# Substitutions in a minibinder against a response regulator receiver protein

Target, a response regulator receiver protein from Desulfonatronovibrionaceae: MARVLIVEDSVFQRTILKRIVQQSGHEAVEAASGREGLRKIDELQPDLILLDLLMPDINGFQVLQVLESKHVKTPVVVVTADVQETTRQKCQEHGVVELVNKPVNDEKMFEVLNNHLGSR

Starting minibinder, 92 residues: SEEAEEKERVENDMLLQQRGKGLMDKLDSGEIRAAILEIEFKVTPGPNADEHMEELKKLSEALKAEVNKKFGSKASVTFEGKKLTLEVDLFQ

In silico complex, binder last:
């Protein structure tokens, strides 16, 4: 059982992601903004982060920059509606372990969670 | 069966994401300014149907909250039975 932090401003999208995390047998913790996400990463030390890029307060790349400056080792999976190849390349440059496109598919997300939480 | 119920859950979730949230994003971007959407969900009667309906109600309420936040009185979302109705008119 692991702790997964969901950083997503859409209540609708968080509801879907929370269900998927819980069905995978893990604890889901929610953050409705990038700023709240950064605070909870510090407080809770989650085992994996699901991060949206398109958020109104600070965007997901700004969150990634802060995590890098703090040397946070927690794996980050980006979940985003942005399908541009430049976005994929930028995620790789920030050390994102996986990029998942919206709409979110349960089967794909189960696979992603297993790959990055189920080892070791 | 458990696999058939999971496929229904996945299909309903995809309908909400693709049609519901997708429509909201097009309205928010200005790509369209008015729409009426009706989604009828598939929920097979059985021991897990009530839980599935409760999950759909939660998702529908989450979508309604997001719609109300972005569009206020210019939009409505209702969930009755197995049917979600979203109506938006940004011209009013």
């Amino acid at each position: 059982m692991a702790r997964v932090l969901i950083v997503e401003d859409s209540v609708f999208q968080r509801t879907i992601l929370k269900r998927i995390v819980q069905q995978s047998g893990h604890e889901a913790v929610e953050a409705a903004s990038g700023r709240e996400g950064l605070r909870k990463i510090d407080e809770l030390q989650p085992d994996l982060i699901l991060l949206d890029l398109l958020m109104p307060d600070i965007n997901g790349f700004q969150v990634l920059q802060v995590l890098e400056s703090k040397h946070v080792k927690t794996p980050v999976v980006v979940v985003t509606a942005d399908v541009q190849e430049t976005t994929r390349q930028k995620c790789q440059e920030h050390g994102v372990v996986e990029l998942v496109n919206k709409p979110v598919n349960d089967e794909k997300m189960f696979e992603v969670l297993n790959n990055h939480l189920g080892s070791r | 069966s458990e696999e058939a119920e999971e496929k229904e859950r996945v299909e309903n979730d995809m309908l909400l994401q693709q049609r519901g949230k997708g429509l909201m994003d097009k309205l928010d971007s200005g790509e369209i300014r008015a729409a009426i959407l009706e989604i009828e969900f598939k929920v097979t009667p059985g021991p897990n149907a009530d839980e599935h309906m409760e999950e759909l109600k939660k998702l529908s309420e989450a979508l309604k909250a997001e719609v109300n936040k972005k569009f206020g009185s210019k939009a409505s979302v209702t969930f009755e039975g197995k049917k979600l109705t979203l109506e938006v008119d940004l011209f009013q």

The target site comprises helical residues V11, F12, Q13, T15, I16, R19, Q23 and D106, and loop residues S10, P103, V104 and N105. In the starting design, binder helix 1 lies against target F12, I16, R19 and the P103 loop, while helix 2 meets target S10, F12, T15 and I16.

All structures and binding effects described here are computed, not measured. Each step is compared with its parent, the best design up to that point.

## A62G

With A62G, the modelled interface deteriorates sharply. Binder A62, in helix 2, rests against target F12, whereas the glycine variant has no reliable bound pose. Glycine removes the methyl group and tends to destabilize helices, and either effect could contribute. The parent is kept.

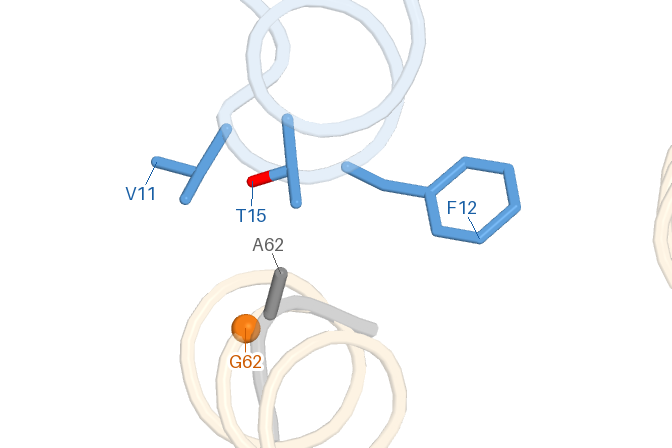
A62G beside target V11, F12 and T15, with the old side chain in gray, the new one in orange and target residues in blue. Only one of the repeated predictions is pictured each time, with dashes for its possible hydrogen bonds; the discussion ignores those that don't recur across predictions.

## D13Y/Q17W

D13Y/Q17W is expected to be a weaker binder and is set aside. In the parent's helix 1, D13 forms a salt bridge with target R19, and Q17 sits among target F12, I16, P103 and V104, hydrogen bonding to the V104 backbone. The variant cannot be placed with confidence. The aromatic rings may be too bulky here, but their effects cannot be separated.

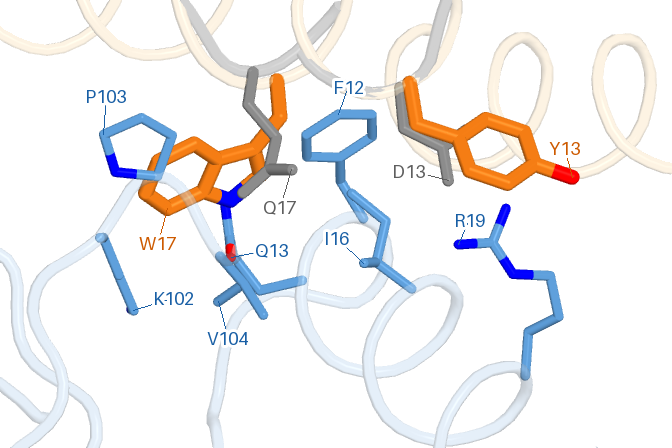
D13Y/Q17W with target residues including F12, I16, R19, P103 and V104.

## A62H

The modelled interface deteriorates greatly with A62H. No dependable pose remains to preserve the alanine's contact with target F12. Together with the glycine result, this suggests that the position suits a small, helix-favoring side chain, and A62 stays.

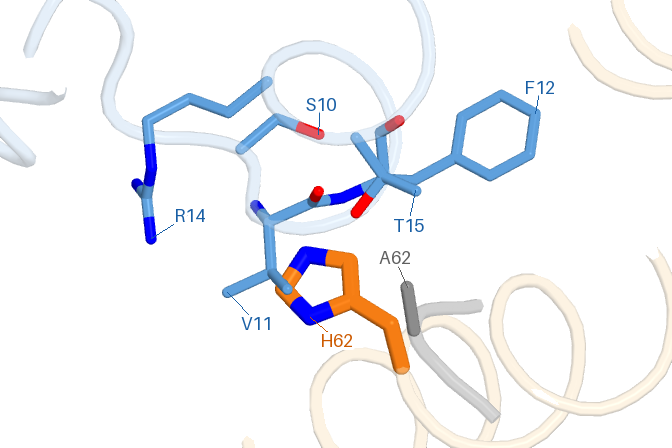
A62H with target S10, V11, F12, R14 and T15.

## E6F/L63F

A weaker binder is expected from E6F/L63F, so neither substitution is kept. Binder E6, in helix 1, lies near the similarly charged target D106, and L63, in helix 2, contacts target F12. The variant's placement is uncertain. Crowding at position 63 might outweigh any relief of repulsion, although either substitution could be responsible.

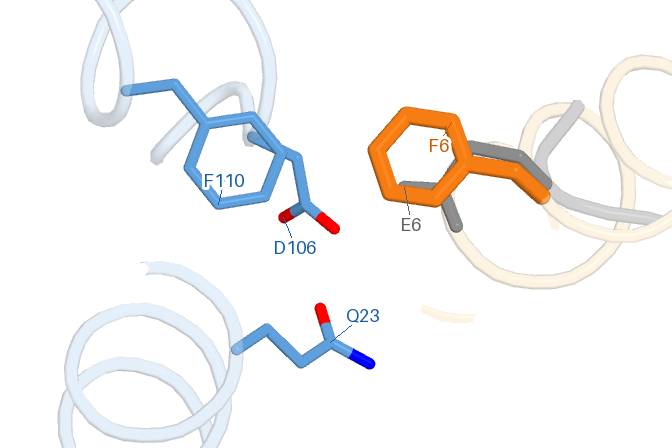
E6F with target Q23, D106 and F110.

## R19I

R19I, in binder helix 1, is expected to give a much weaker binder and is dropped. The binder's R19 has no persistent contact with the target, yet the isoleucine variant lacks a reliable pose. The contacts do not explain this result.

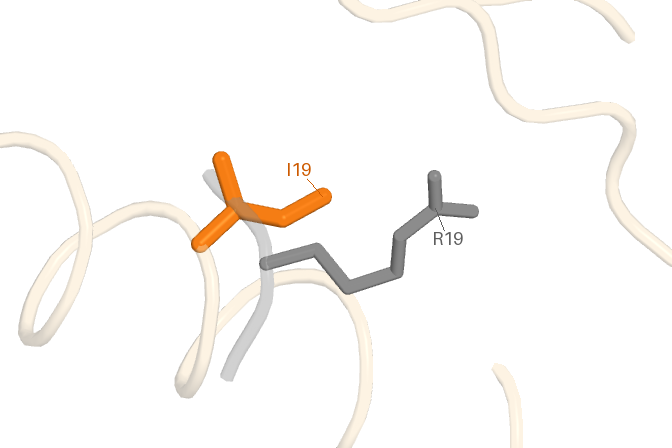
Binder substitution R19I, with no target residue close enough to draw.

## V10A/G20Y

With V10A/G20Y, the modelled interface improves greatly, and this variant becomes the parent. Both positions are in helix 1. Binder V10 only grazes target N105, whereas A10 sits against target D106. Binder G20 has no lasting contact, whereas Y20 lies against target F12. Elsewhere, binder Q18 loses its packing on target P103, as does K21 on target F12. Covering F12 with an aromatic ring is a plausible benefit, and the smaller alanine may let the helix settle closer, but neither substitution is tested alone.

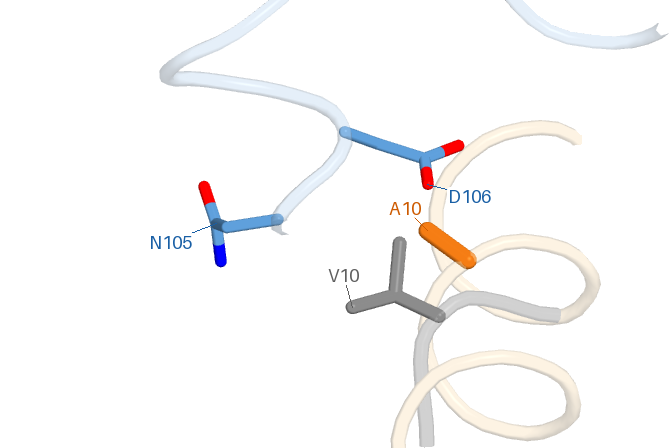
V10A with target N105 and D106.

## D28E

D28E leaves the modelled interface essentially unchanged. Neither acidic side chain engages the target from this helix 1 position, consistent with the extra length mattering little. The parent retains D28.

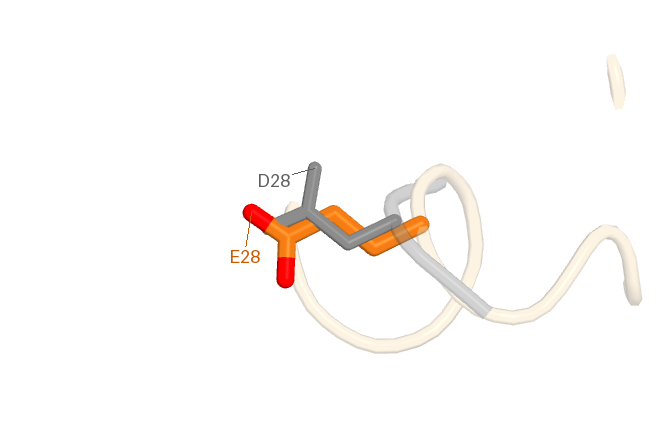
D28E, with no target residue close enough to draw.

## L16G/Q18M

L16G/Q18M is expected to be a far weaker binder and is not carried forward. In the parent's helix 1, L16 contacts target F12, while Q18 only brushes target P103. The variant has no well-defined pose. Exchanging a hydrophobic contact for a flexible glycine is a likely cause, though a contribution from M18 cannot be excluded.

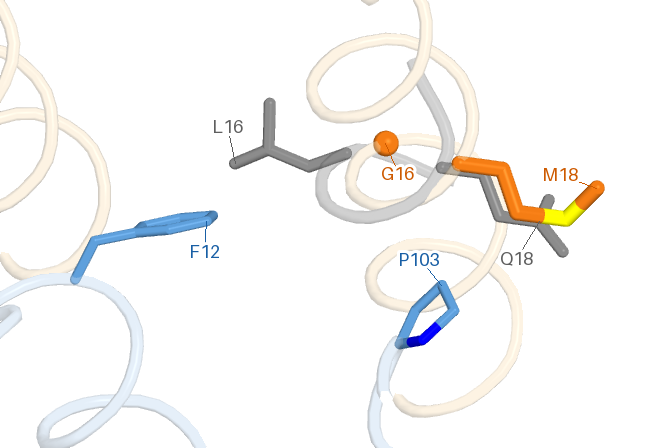
L16G/Q18M with target F12 and P103.

## M14R

The modelled interface deteriorates markedly with M14R. Binder M14 extends from helix 1 onto target P103 and N105, while arginine keeps no stable contact. This loop surface appears to suit a flexible nonpolar side chain better than a charged one. M14 is retained.

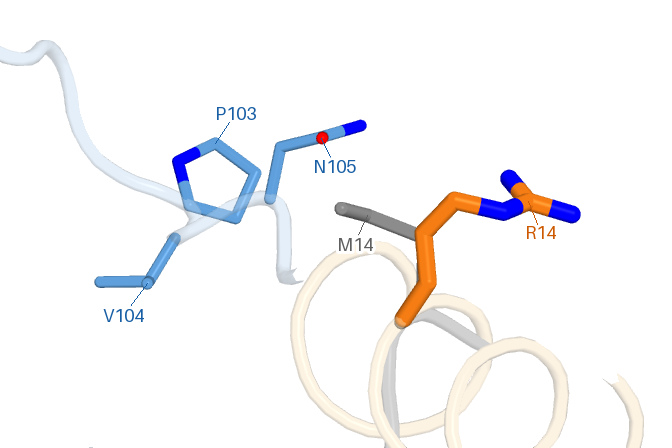
M14R with target P103, V104 and N105.

## L63A

A much weaker binder is expected from L63A. Binder L63 presses against target F12, and the alanine variant cannot be positioned reliably. A methyl group is probably too short to fill the space beside the ring, so the parent stands.

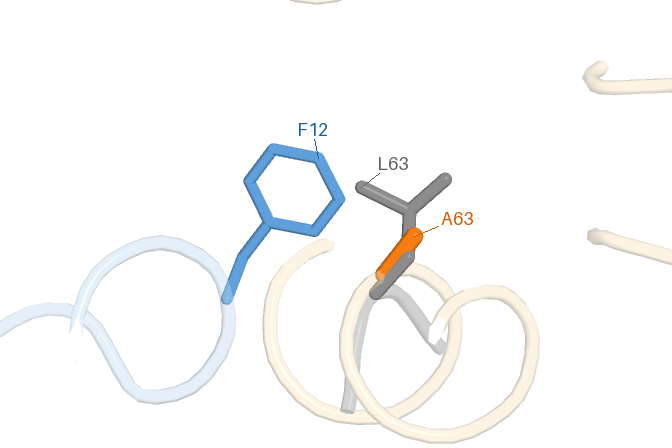
L63A with target F12.

## L63M

With L63M, the modelled interface deteriorates severely, and leucine stays. Methionine still touches target F12, so the contacts alone do not explain the loss. Alongside the alanine and phenylalanine variants, the result suggests that leucine's size and branched shape matter in addition to its hydrophobicity.

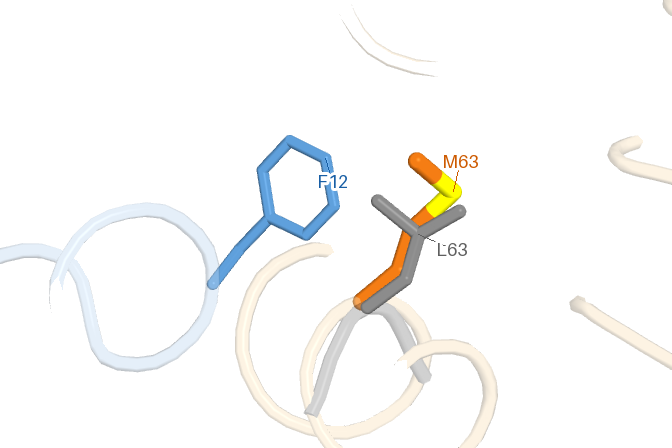
L63M with target F12.

## E55D

The modelled interface is about the same with E55D. Binder E55, in helix 2, makes only glancing contact with target R19 and Q23, and the shorter aspartate just reaches R19. Keeping the charge at a marginal contact seems to change little. The parent keeps E55.

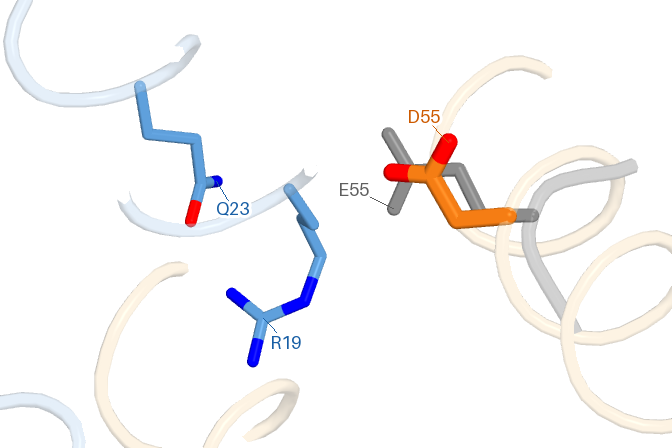
E55D with target R19 and Q23.

## D13V

D13V is expected to be a stronger binder and becomes the parent. Binder D13 pairs with target R19 but also lies near the negative charge of target D106. Valine instead packs against target I16 and R19, and binder E55 takes up the salt bridge to that arginine. Binder Q17 loses contact with target F12, and L59 with target T15. The gain plausibly comes from removing repulsion and adding nonpolar contact while the arginine still has an acidic partner.

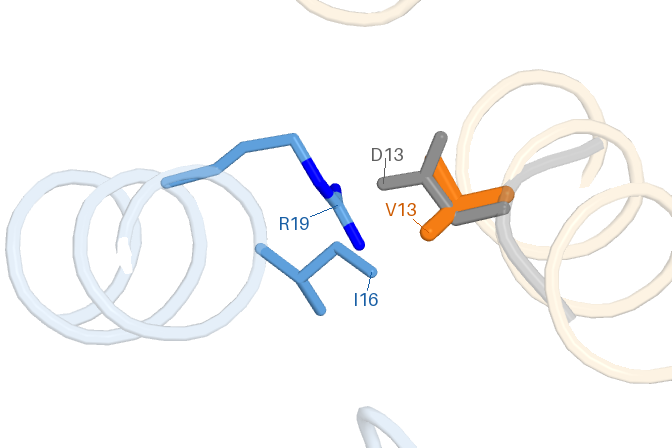
D13V with target I16 and R19.

## Q17L

Q17L causes the modelled interface to deteriorate and is not adopted. Binder Q17 contacts target I16 and P103 and hydrogen bonds to the V104 backbone. Leucine touches target I16, V104 and D106 but cannot make that bond. The binder shifts, bringing its E6 and M14 to target R19 and its A10 to target Q23, at the cost of earlier packing by A10, M14 and E55. The glutamine's hydrogen bond may therefore help hold helix 1 in register.

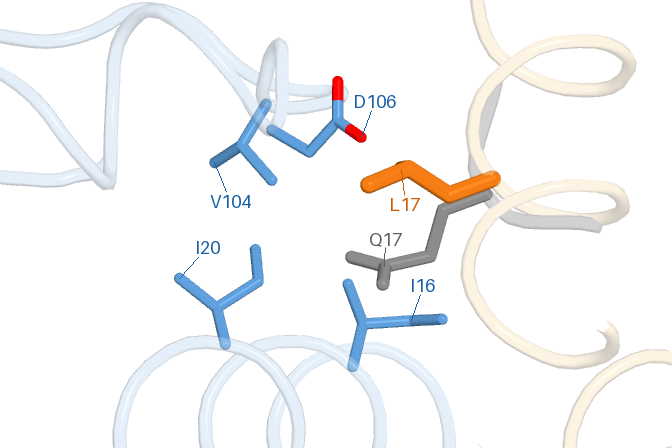
Q17L with target I16, I20, V104 and D106.

## V13Q/A65Y

V13Q/A65Y is expected to be a weaker binder, leaving the parent in place. Binder Q13 keeps the contact with target I16 and hydrogen bonds to target D106, but loses valine's packing on target R19. In helix 2, Y65 rests on target V11, which alanine scarcely reaches, while binder E66 loses its hydrogen bond to the V11 backbone. These losses may outweigh the new contacts, but neither substitution can be singled out.

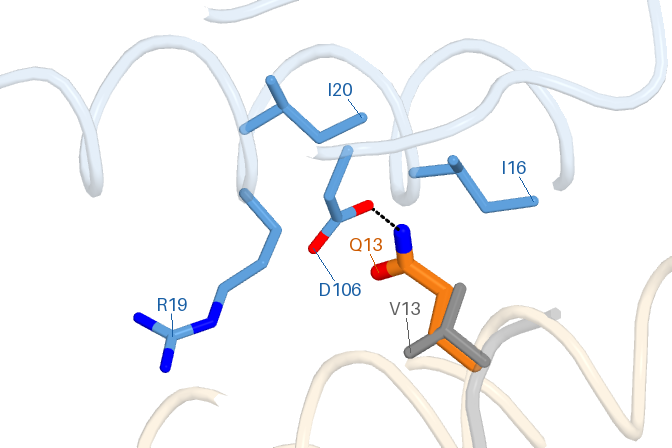
V13Q with target I16, R19, I20 and D106.

## E66D

The modelled interface improves with E66D, which is carried forward. From helix 2, binder E66 hydrogen bonds to target S10 and the V11 backbone. Aspartate keeps both bonds, adds one to the target F12 backbone, and packs against S10 and V11 instead of S10 and F12. Binder Q17 regains target F12 and A65 settles onto target V11, while V13 loses its packing on target R19. The shorter side chain probably fits its carboxylate more closely against the backbone amides at the start of the target helix.

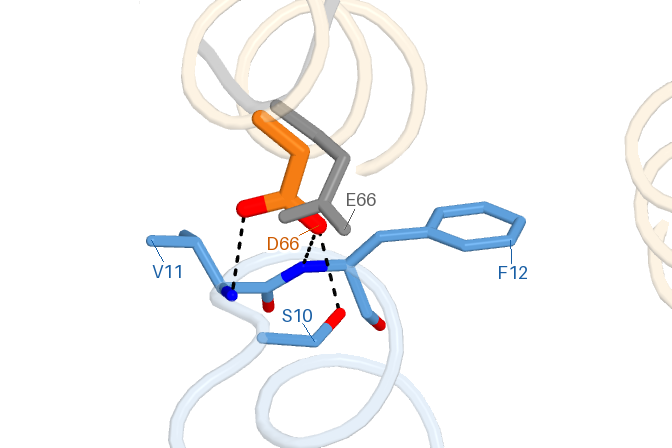
E66D with target S10, V11 and F12.

## V10A/D13V/G20Y/E66D

The highest-ranked design carries V10A/D13V/G20Y/E66D. Its interface is predicted with confidence, and it is expected to be a much stronger binder than the starting design.

Final sequence: SEEAEEKERAENVMLLQQRYKGLMDKLDSGEIRAAILEIEFKVTPGPNADEHMEELKKLSEALKADVNKKFGSKASVTFEGKKLTLEVDLFQ

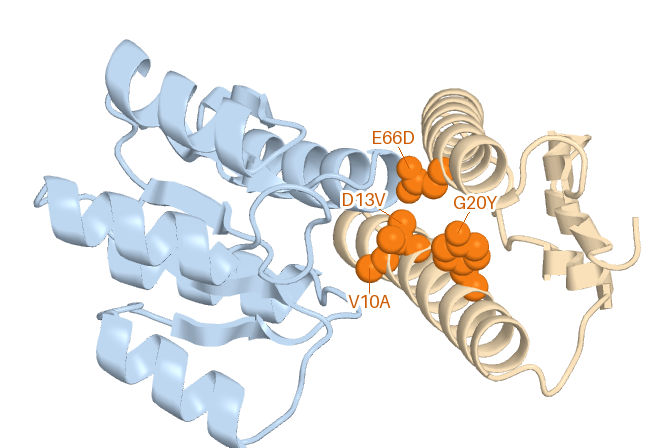
The whole final complex, with the target in pale blue, the binder in pale orange and the side chains of V10A/D13V/G20Y/E66D as orange spheres.

The predictions favor a binder that surrounds target F12 with nonpolar and aromatic side chains, here L16, Y20, L59 and L63. Leucine is preferred at 63, and a small alanine at 62 against target V11 and T15. Valine at 13 suits target I16, and methionine at 14 suits target P103 and N105. The benefit of A10 and Y20 is seen only as a pair.

Around this core, the favored polar residues are glutamine at 17 for the target V104 backbone, aspartate at 66 for target S10 and the adjoining backbone, and an acid at 55 for target R19. The predictions argue against glycine at helical contact positions, extra bulk at 62, charge at 14, an acid at 13 near target D106, and giving up the hydrogen bond at 17. They also disfavor isoleucine in place of the binder's own R19, even though that residue makes no lasting contact with the target.